The target was PCu(A)C, a copper chaperone from Alphaproteobacteria.

Target sequence: MNKAIFMIAAIAAAFLLQTTHARATTDNAAKTITISAAWARATFAKAKSAAAYMTLKNDTGQADRLIAVKSPIAKKVGIHRTSIEDGIMKMGAVGSIEIPAGGMAMLKPGAHHVMFMGLKEPLKEGDHFPLTLVFTKAGEIRVDVQVLKAGATGGAHKHHH

The starting design was an 83-residue minibinder: SEELDYYDVMLATPKDVFLYIAAKAAEFGVEAEAEPDEESGEWIFSLNEIPESDLREILKSAKERFPNIKIIPLDILAPVPDQ

Here is the predicted structure of the unmutated complex.
């Protein structure tokens, strides 16, 4: 009895949240793609490049595509993919990243990332810098990238240690 | 003066692996920048603006010397955009 009551109430709450989300979609396309855990590693003094990582969540109901990135911290900013297979490293520019309807795309070490080429100054732990992501449908979304320690392997979860 | 790919690379390795790689990089005129990471007990270091061929040779040598340790860069990135 109590579990059935909870399930009915949960369904009703989810239905009310659905109507709230429908109202919110009239206000802001940015609510439709959420960027979370945007981070980069601190660099040593001689570094000329850096990478940023993040999670892109698409709650819009239709596929979208990350097609460009912009930031003032480097001469050139792009979307890249790194693969490492048996010690062979391969890296290349990617034209876009698809984010499926209701799905996610993860930019993570050893996979897709934002690359900053011709870095203007070294990145120091605790710094923040702006990054603009350009989506085909959602348009421009600006985030702050948090700089974590050198050697960091993950975003927000490592942040609490 | 060939058109060679140059990289910034960051690695995390045990201290003896770091010292070996740093010594090999110095033979190619590349000075490692490094710090210990107290949380992992490893050394975090970078080799900057290193030609791909030199990097491959250094990593190959290190893999032969430490065959039971996987040496995989945390980052391998291009340091300068094309003109």
């Amino acid at each position: 009895m109590n579990k059935a009551i909870f399930m009915i109430a949960a369904i009703a709450a989810a239905f009310l949240l659905q109507t709230t989300h429908a109202r919110a979609t009239t206000d802001n396309a940015a609510k439709t793609i959420t960027i979370s855990a945007a981070w980069a590693r601190a660099t040593f003094a001689k570094a000329k490049s850096a990478a940023a990582y993040m999670t892109l969540k698409n709650d819009t109901g239709q596929a979208d595509r990350l097609i460009a990135v912009k930031s003032p911290i480097a001469k050139k900013v792009g979307i890249h993919r790194t693969s490492i297979e048996d010690g062979i490293m391969k890296m290349g520019a990617v034209g876009s990243i698809e984010i499926p309807a209701g799905g996610m795309a993860m930019l993570k070490p050893g996979a897709h990332h934002v690359m900053f080429m011709g870095l203007k100054e070294p990145l120091k732990e605790g710094d923040h810098f702006p990054l603009t992501l350009v989506f085909t449908k959602a348009g421009e979304i600006r985030v702050d990238v948090q700089v974590l320690k050198a050697g960091a392997t993950g975003g927000a979860h490592k942040h609490h240690h | 003066s060939e058109e060679l790919d140059y990289y910034d690379v960051m690695l995390a390795t045990p201290k003896d692996v770091f010292l070996y790689i740093a010594a090999k990089a110095a033979e190619f005129g590349v000075e490692a920048e490094a710090e210990p990471d107290e949380e992992s007990g490893e050394w975090i270091f970078s080799l900057n603006e290193i030609p791909e061929s030199d990097l491959r040779e250094i990593l190959k040598s290190a893999k032969e010397r430490f065959p039971n340790i996987k040496i995989i860069p945390l980052d391998i990135l291009a340091p300068v955009p094309d003109q």

The site spanned a target loop bearing F44, K46 and K48, strands carrying R41, H80, M89 and M91, and the stretch from K149 to G151. No design was made or tested, so all structures and binding effects are predictions.

## Candidate 1: E39D

The predicted effect of E39D on binding was neutral. This binder loop residue formed a salt bridge with target K149, and the shorter aspartate still reached it. The substitution was not kept.

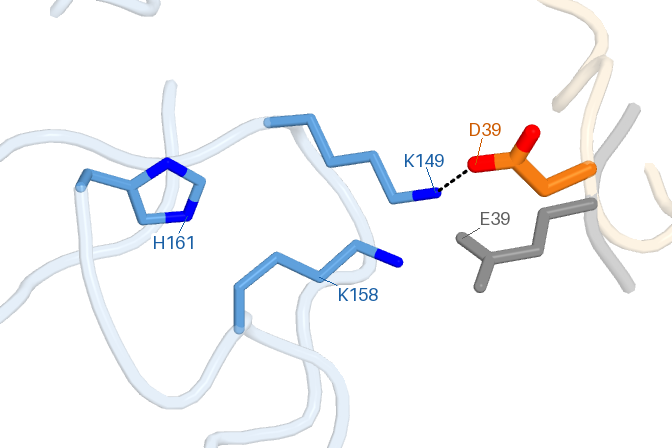
E39D near target K149, with the old side chain gray, the new one orange and target residues blue. Here and below, any dashes link polar atoms that lie close in one sampled model; some don't hold up in repeat predictions, and the text doesn't count them.

## Candidate 2: D8L

The computed verdict on D8L was reduced binding. In the binder's first strand, D8 had hydrogen-bonded to target S49 and the backbone of K48 and S49. Leucine, whose side chain cannot hydrogen-bond, only rested against target A47, and binder M10 traded target F44 for R41. Losing the polar anchor probably explained the decline.

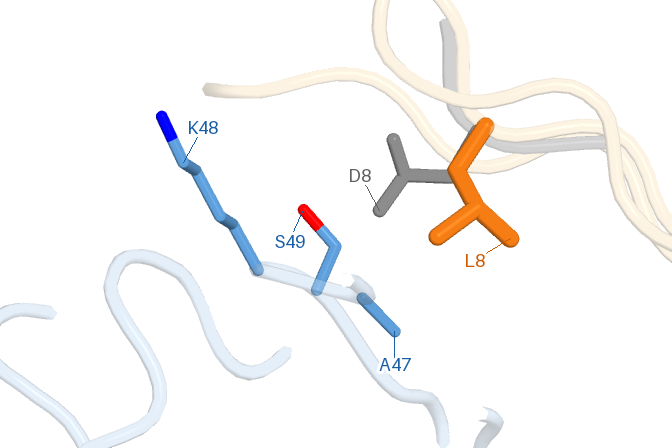
D8L beside target A47, K48 and S49, with the old binder overlaid on the new pose.

## Candidate 3: E49S

The E49S variant's predicted affinity was maintained. The glutamate in the binder's third strand had lain against target K48, which serine hardly reached, suggesting that contact mattered little. The starting design remained the current lead.

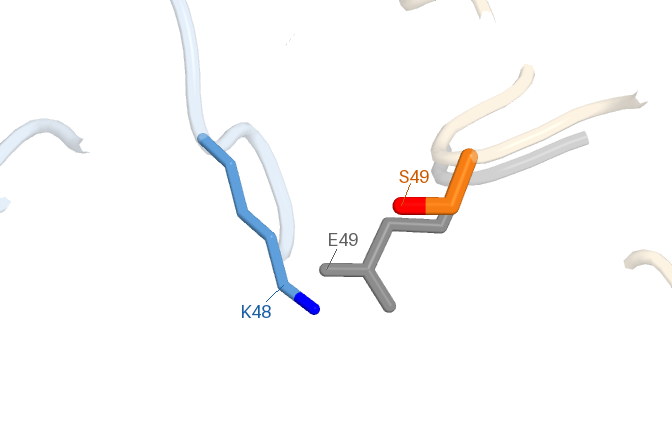
E49S beside target K48.

## Candidate 4: L4Y

L4Y, compared with the current lead, produced tighter modelled binding. The binder's loop leucine had made no lasting target contact. Tyrosine hydrogen-bonded to target H80 and lay against H80 and M91, its longer reach and hydroxyl apparently extending the interface. This candidate became the current lead.

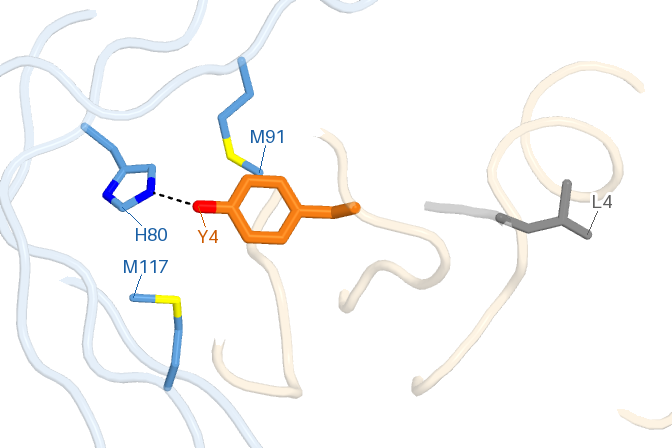
L4Y near target H80, M91 and M117, with the old binder overlaid on the new pose.

## Candidate 5: E39D

With Y4 now in the binder, E39D was again predicted to be binding-neutral. The salt bridge to target K149 survived, while Y4 lost its packing against target H80 without evident cost. E39 was retained.

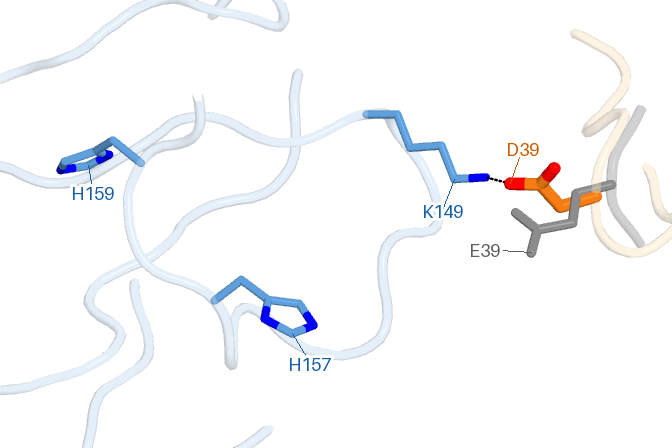
E39D near target K149, H157 and H159.

## Candidate 6: N48E

The predicted effect of N48E was negative. In the binder's third strand, asparagine had sat against target K46, whereas glutamate met A47. Binder D8 also lost its hydrogen bonds to the backbone of target K48 and S49. Despite the nearby lysines, the longer acidic side chain seemed to unsettle the fit against this loop.

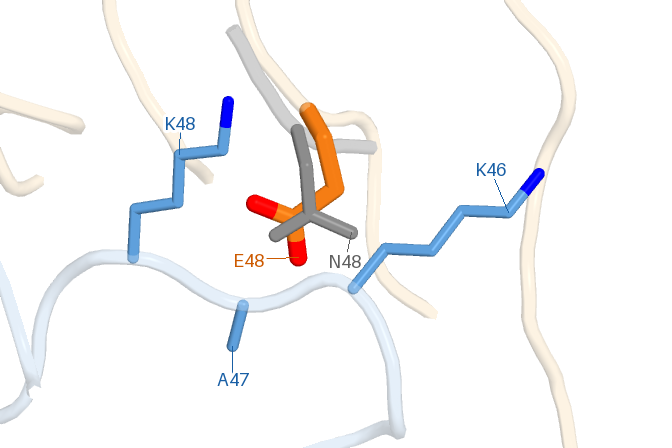
N48E beside target K46, A47 and K48.

## Candidate 7: E39K

The computed verdict on E39K was unchanged binding. Reversing the charge removed the salt bridge to target K149, and lysine found no stable partner. The bridge therefore looked dispensable, perhaps because binder D37 also paired with K149. The current lead stood.

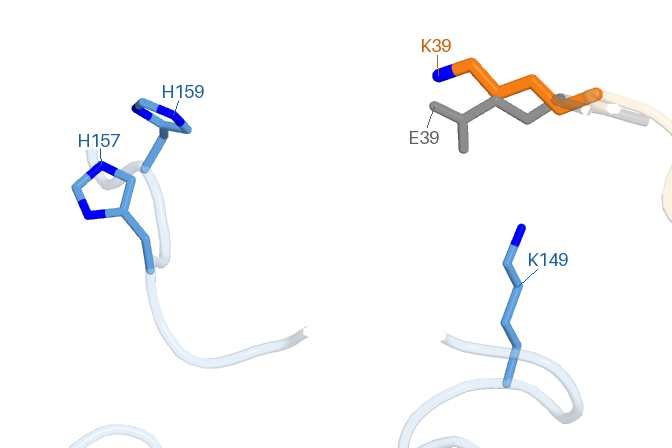
E39K near target K149, H157 and H159.

## Candidate 8: L74E

The L74E variant's predicted affinity decreased sharply. In the binder's fourth strand, L74 had touched target G151 and hydrogen-bonded through its backbone to R41. The variant could not be placed reliably on the target, leaving no new contacts to interpret. Glutamate retains the same backbone, so the cause plausibly lay in putting a charge where a nonpolar side chain had packed.

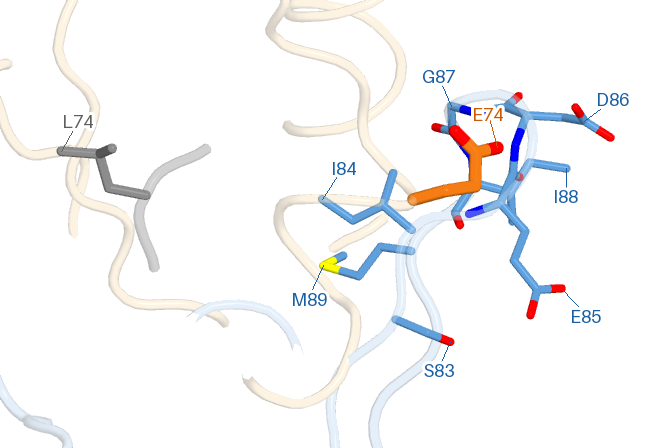
L74E overlaid on the earlier design's pose, with target residues S83 through M89.

## Candidate 9: L55F

L55F produced modelled binding equivalent to that of the current lead. Leucine in the binder's second helix had only grazed target M89. Phenylalanine settled against it, but binder M10 lost contact with target A150. With no net gain, the substitution was dropped.

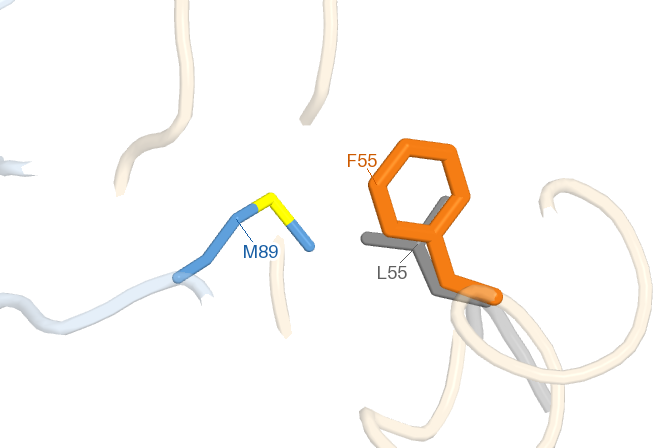
L55F beside target M89.

## Candidate 10: Y7F

For this binder, Y7F was predicted to be binding-neutral. Both rings packed against target M91 from the binder's first strand, suggesting that the hydroxyl was unnecessary. Y7 stayed.

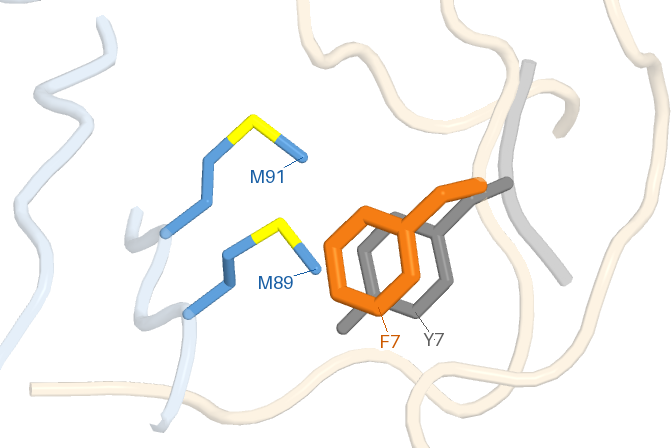
Y7F beside target M89 and M91.

## Candidate 11: E31Q

The predicted effect of E31Q was neutral. The binder's loop glutamate had formed a salt bridge with target K46, while uncharged glutamine merely brushed it. This charge pair apparently added little, and the current lead was unchanged.

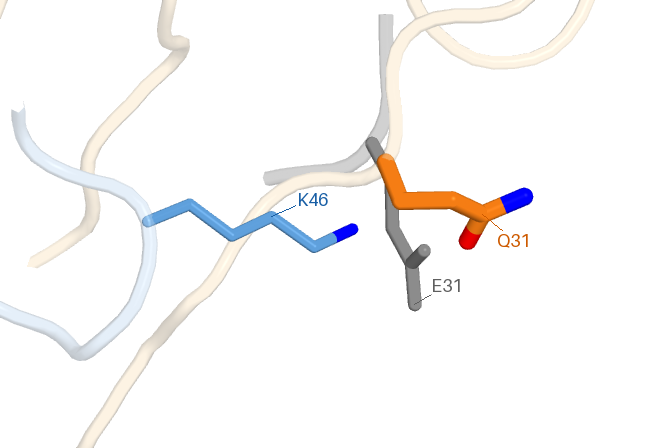
E31Q beside target K46.

## Candidate 12: D8W

The computed verdict on D8W was improved binding. Tryptophan gave up the aspartate's hydrogen bonds at target K48 and S49, but bonded to the K46 backbone and spread across A47, K48 and S49. Binder I76 also gained contact with target M91, although binder N48 largely withdrew from K46. Indole offers both a broad surface and a hydrogen-bond donor, which may explain why it outdid both aspartate and leucine. This candidate, carrying L4Y and D8W, became the current lead.

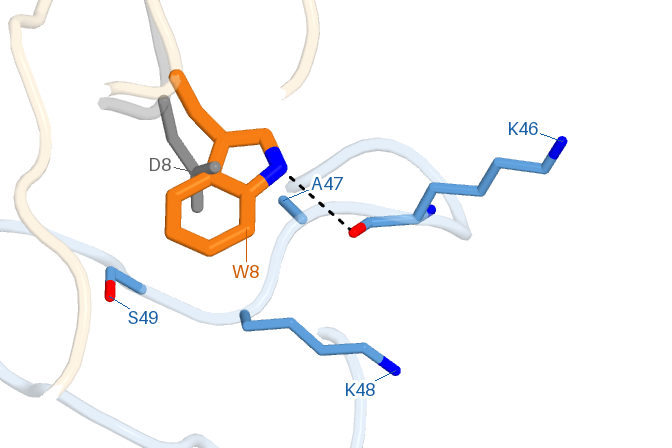
D8W beside target K46, A47, K48 and S49.

## Candidate 13: N48H

The N48H variant's predicted affinity decreased greatly. Histidine pressed against target K46, which asparagine now scarcely touched, but binder W8 lost its hydrogen bond to that residue's backbone and its packing on target S49. As with N48E, a larger side chain appeared to disturb how binder position 8 held the loop.

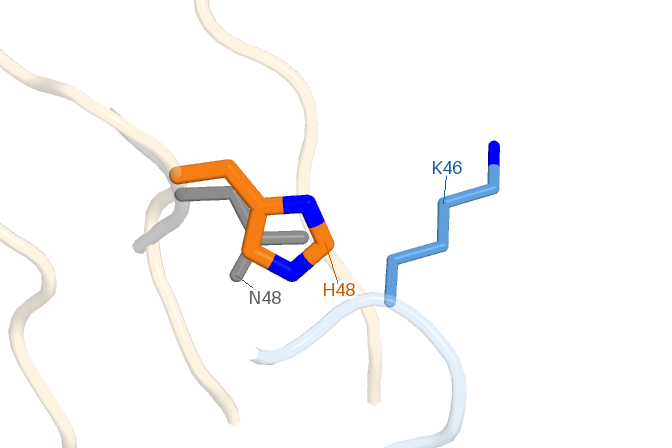
N48H beside target K46.

## Candidate 14: F45L

F45L, compared with the current lead, produced much looser modelled binding. The phenylalanine in the binder's third strand had only skimmed target F44, too slight a contact to explain the drop. However, binder W8 again lost its hold on target S49 and the K46 backbone, and binder I76 left target M91. F45 may have supported the binder's own fold.

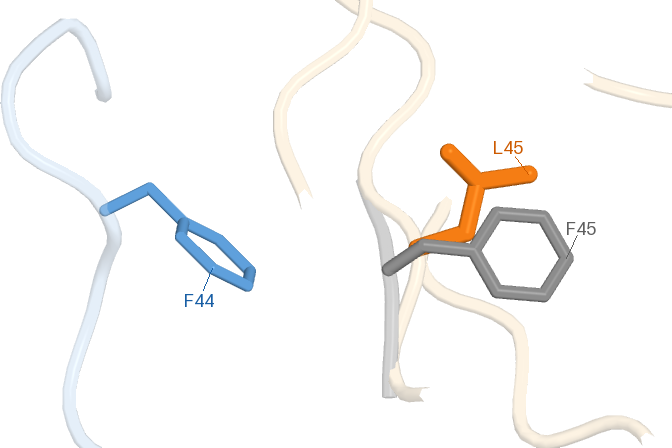
F45L near target F44.

## Candidate 15: Y7K

For this binder, Y7K was predicted to hinder binding severely. Tyrosine had packed against target M89 and M91, while lysine made no persistent contact. The pose shifted, and the hydrogen bonds from binder Y4 to target H80 and from binder W8 to target K46 disappeared. Given the tolerance for phenylalanine, the methionines seemed to favor a ring over a flexible, charged chain.

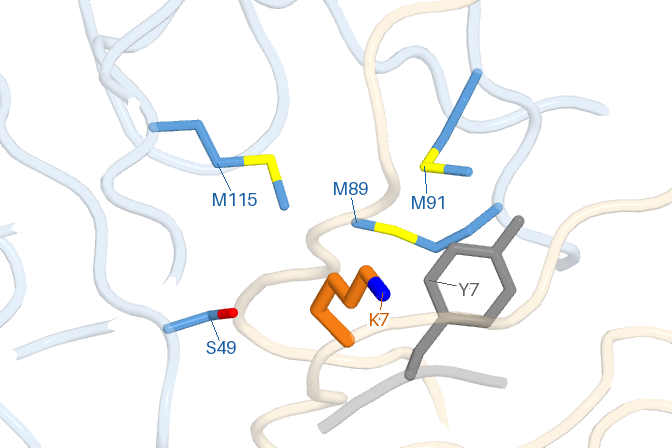
Y7K near target S49, M89, M91 and M115.

## The design and the site

The best design was candidate 12, combining L4Y and D8W. Its predicted binding was far better than the starting design's, and its interface was modelled with confidence.

Final sequence: SEEYDYYWVMLATPKDVFLYIAAKAAEFGVEAEAEPDEESGEWIFSLNEIPESDLREILKSAKERFPNIKIIPLDILAPVPDQ

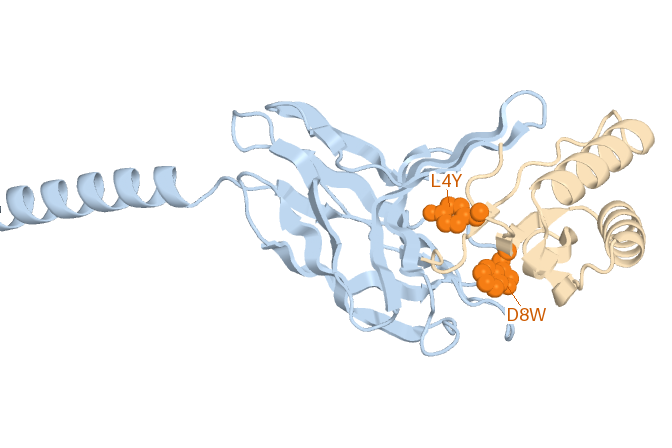
The final complex, with the target pale blue, the binder pale orange and the substituted side chains as orange spheres.

The predictions favored aromatic residues on the binder's first strand and the loop before it: tyrosine at position 4 to hydrogen-bond with target H80, tyrosine or phenylalanine at 7 against the target methionines, and tryptophan at 8 along target K46 to S49. They also favored keeping leucine at 74, beside target R41. Its neighbors were never varied, but in the model binder D75 paired with R41, while nonpolar I76 and L77 covered target residues including M89, M91 and M115.

Binder positions 31, 39, 49 and 55 tolerated the substitutions tried, with no predicted gain. The changes to avoid, by these predictions, were lysine at 7, glutamate at 74, leucine at 8 or 45, and larger replacements for N48, which seemed to disturb position 8's grip on the target loop.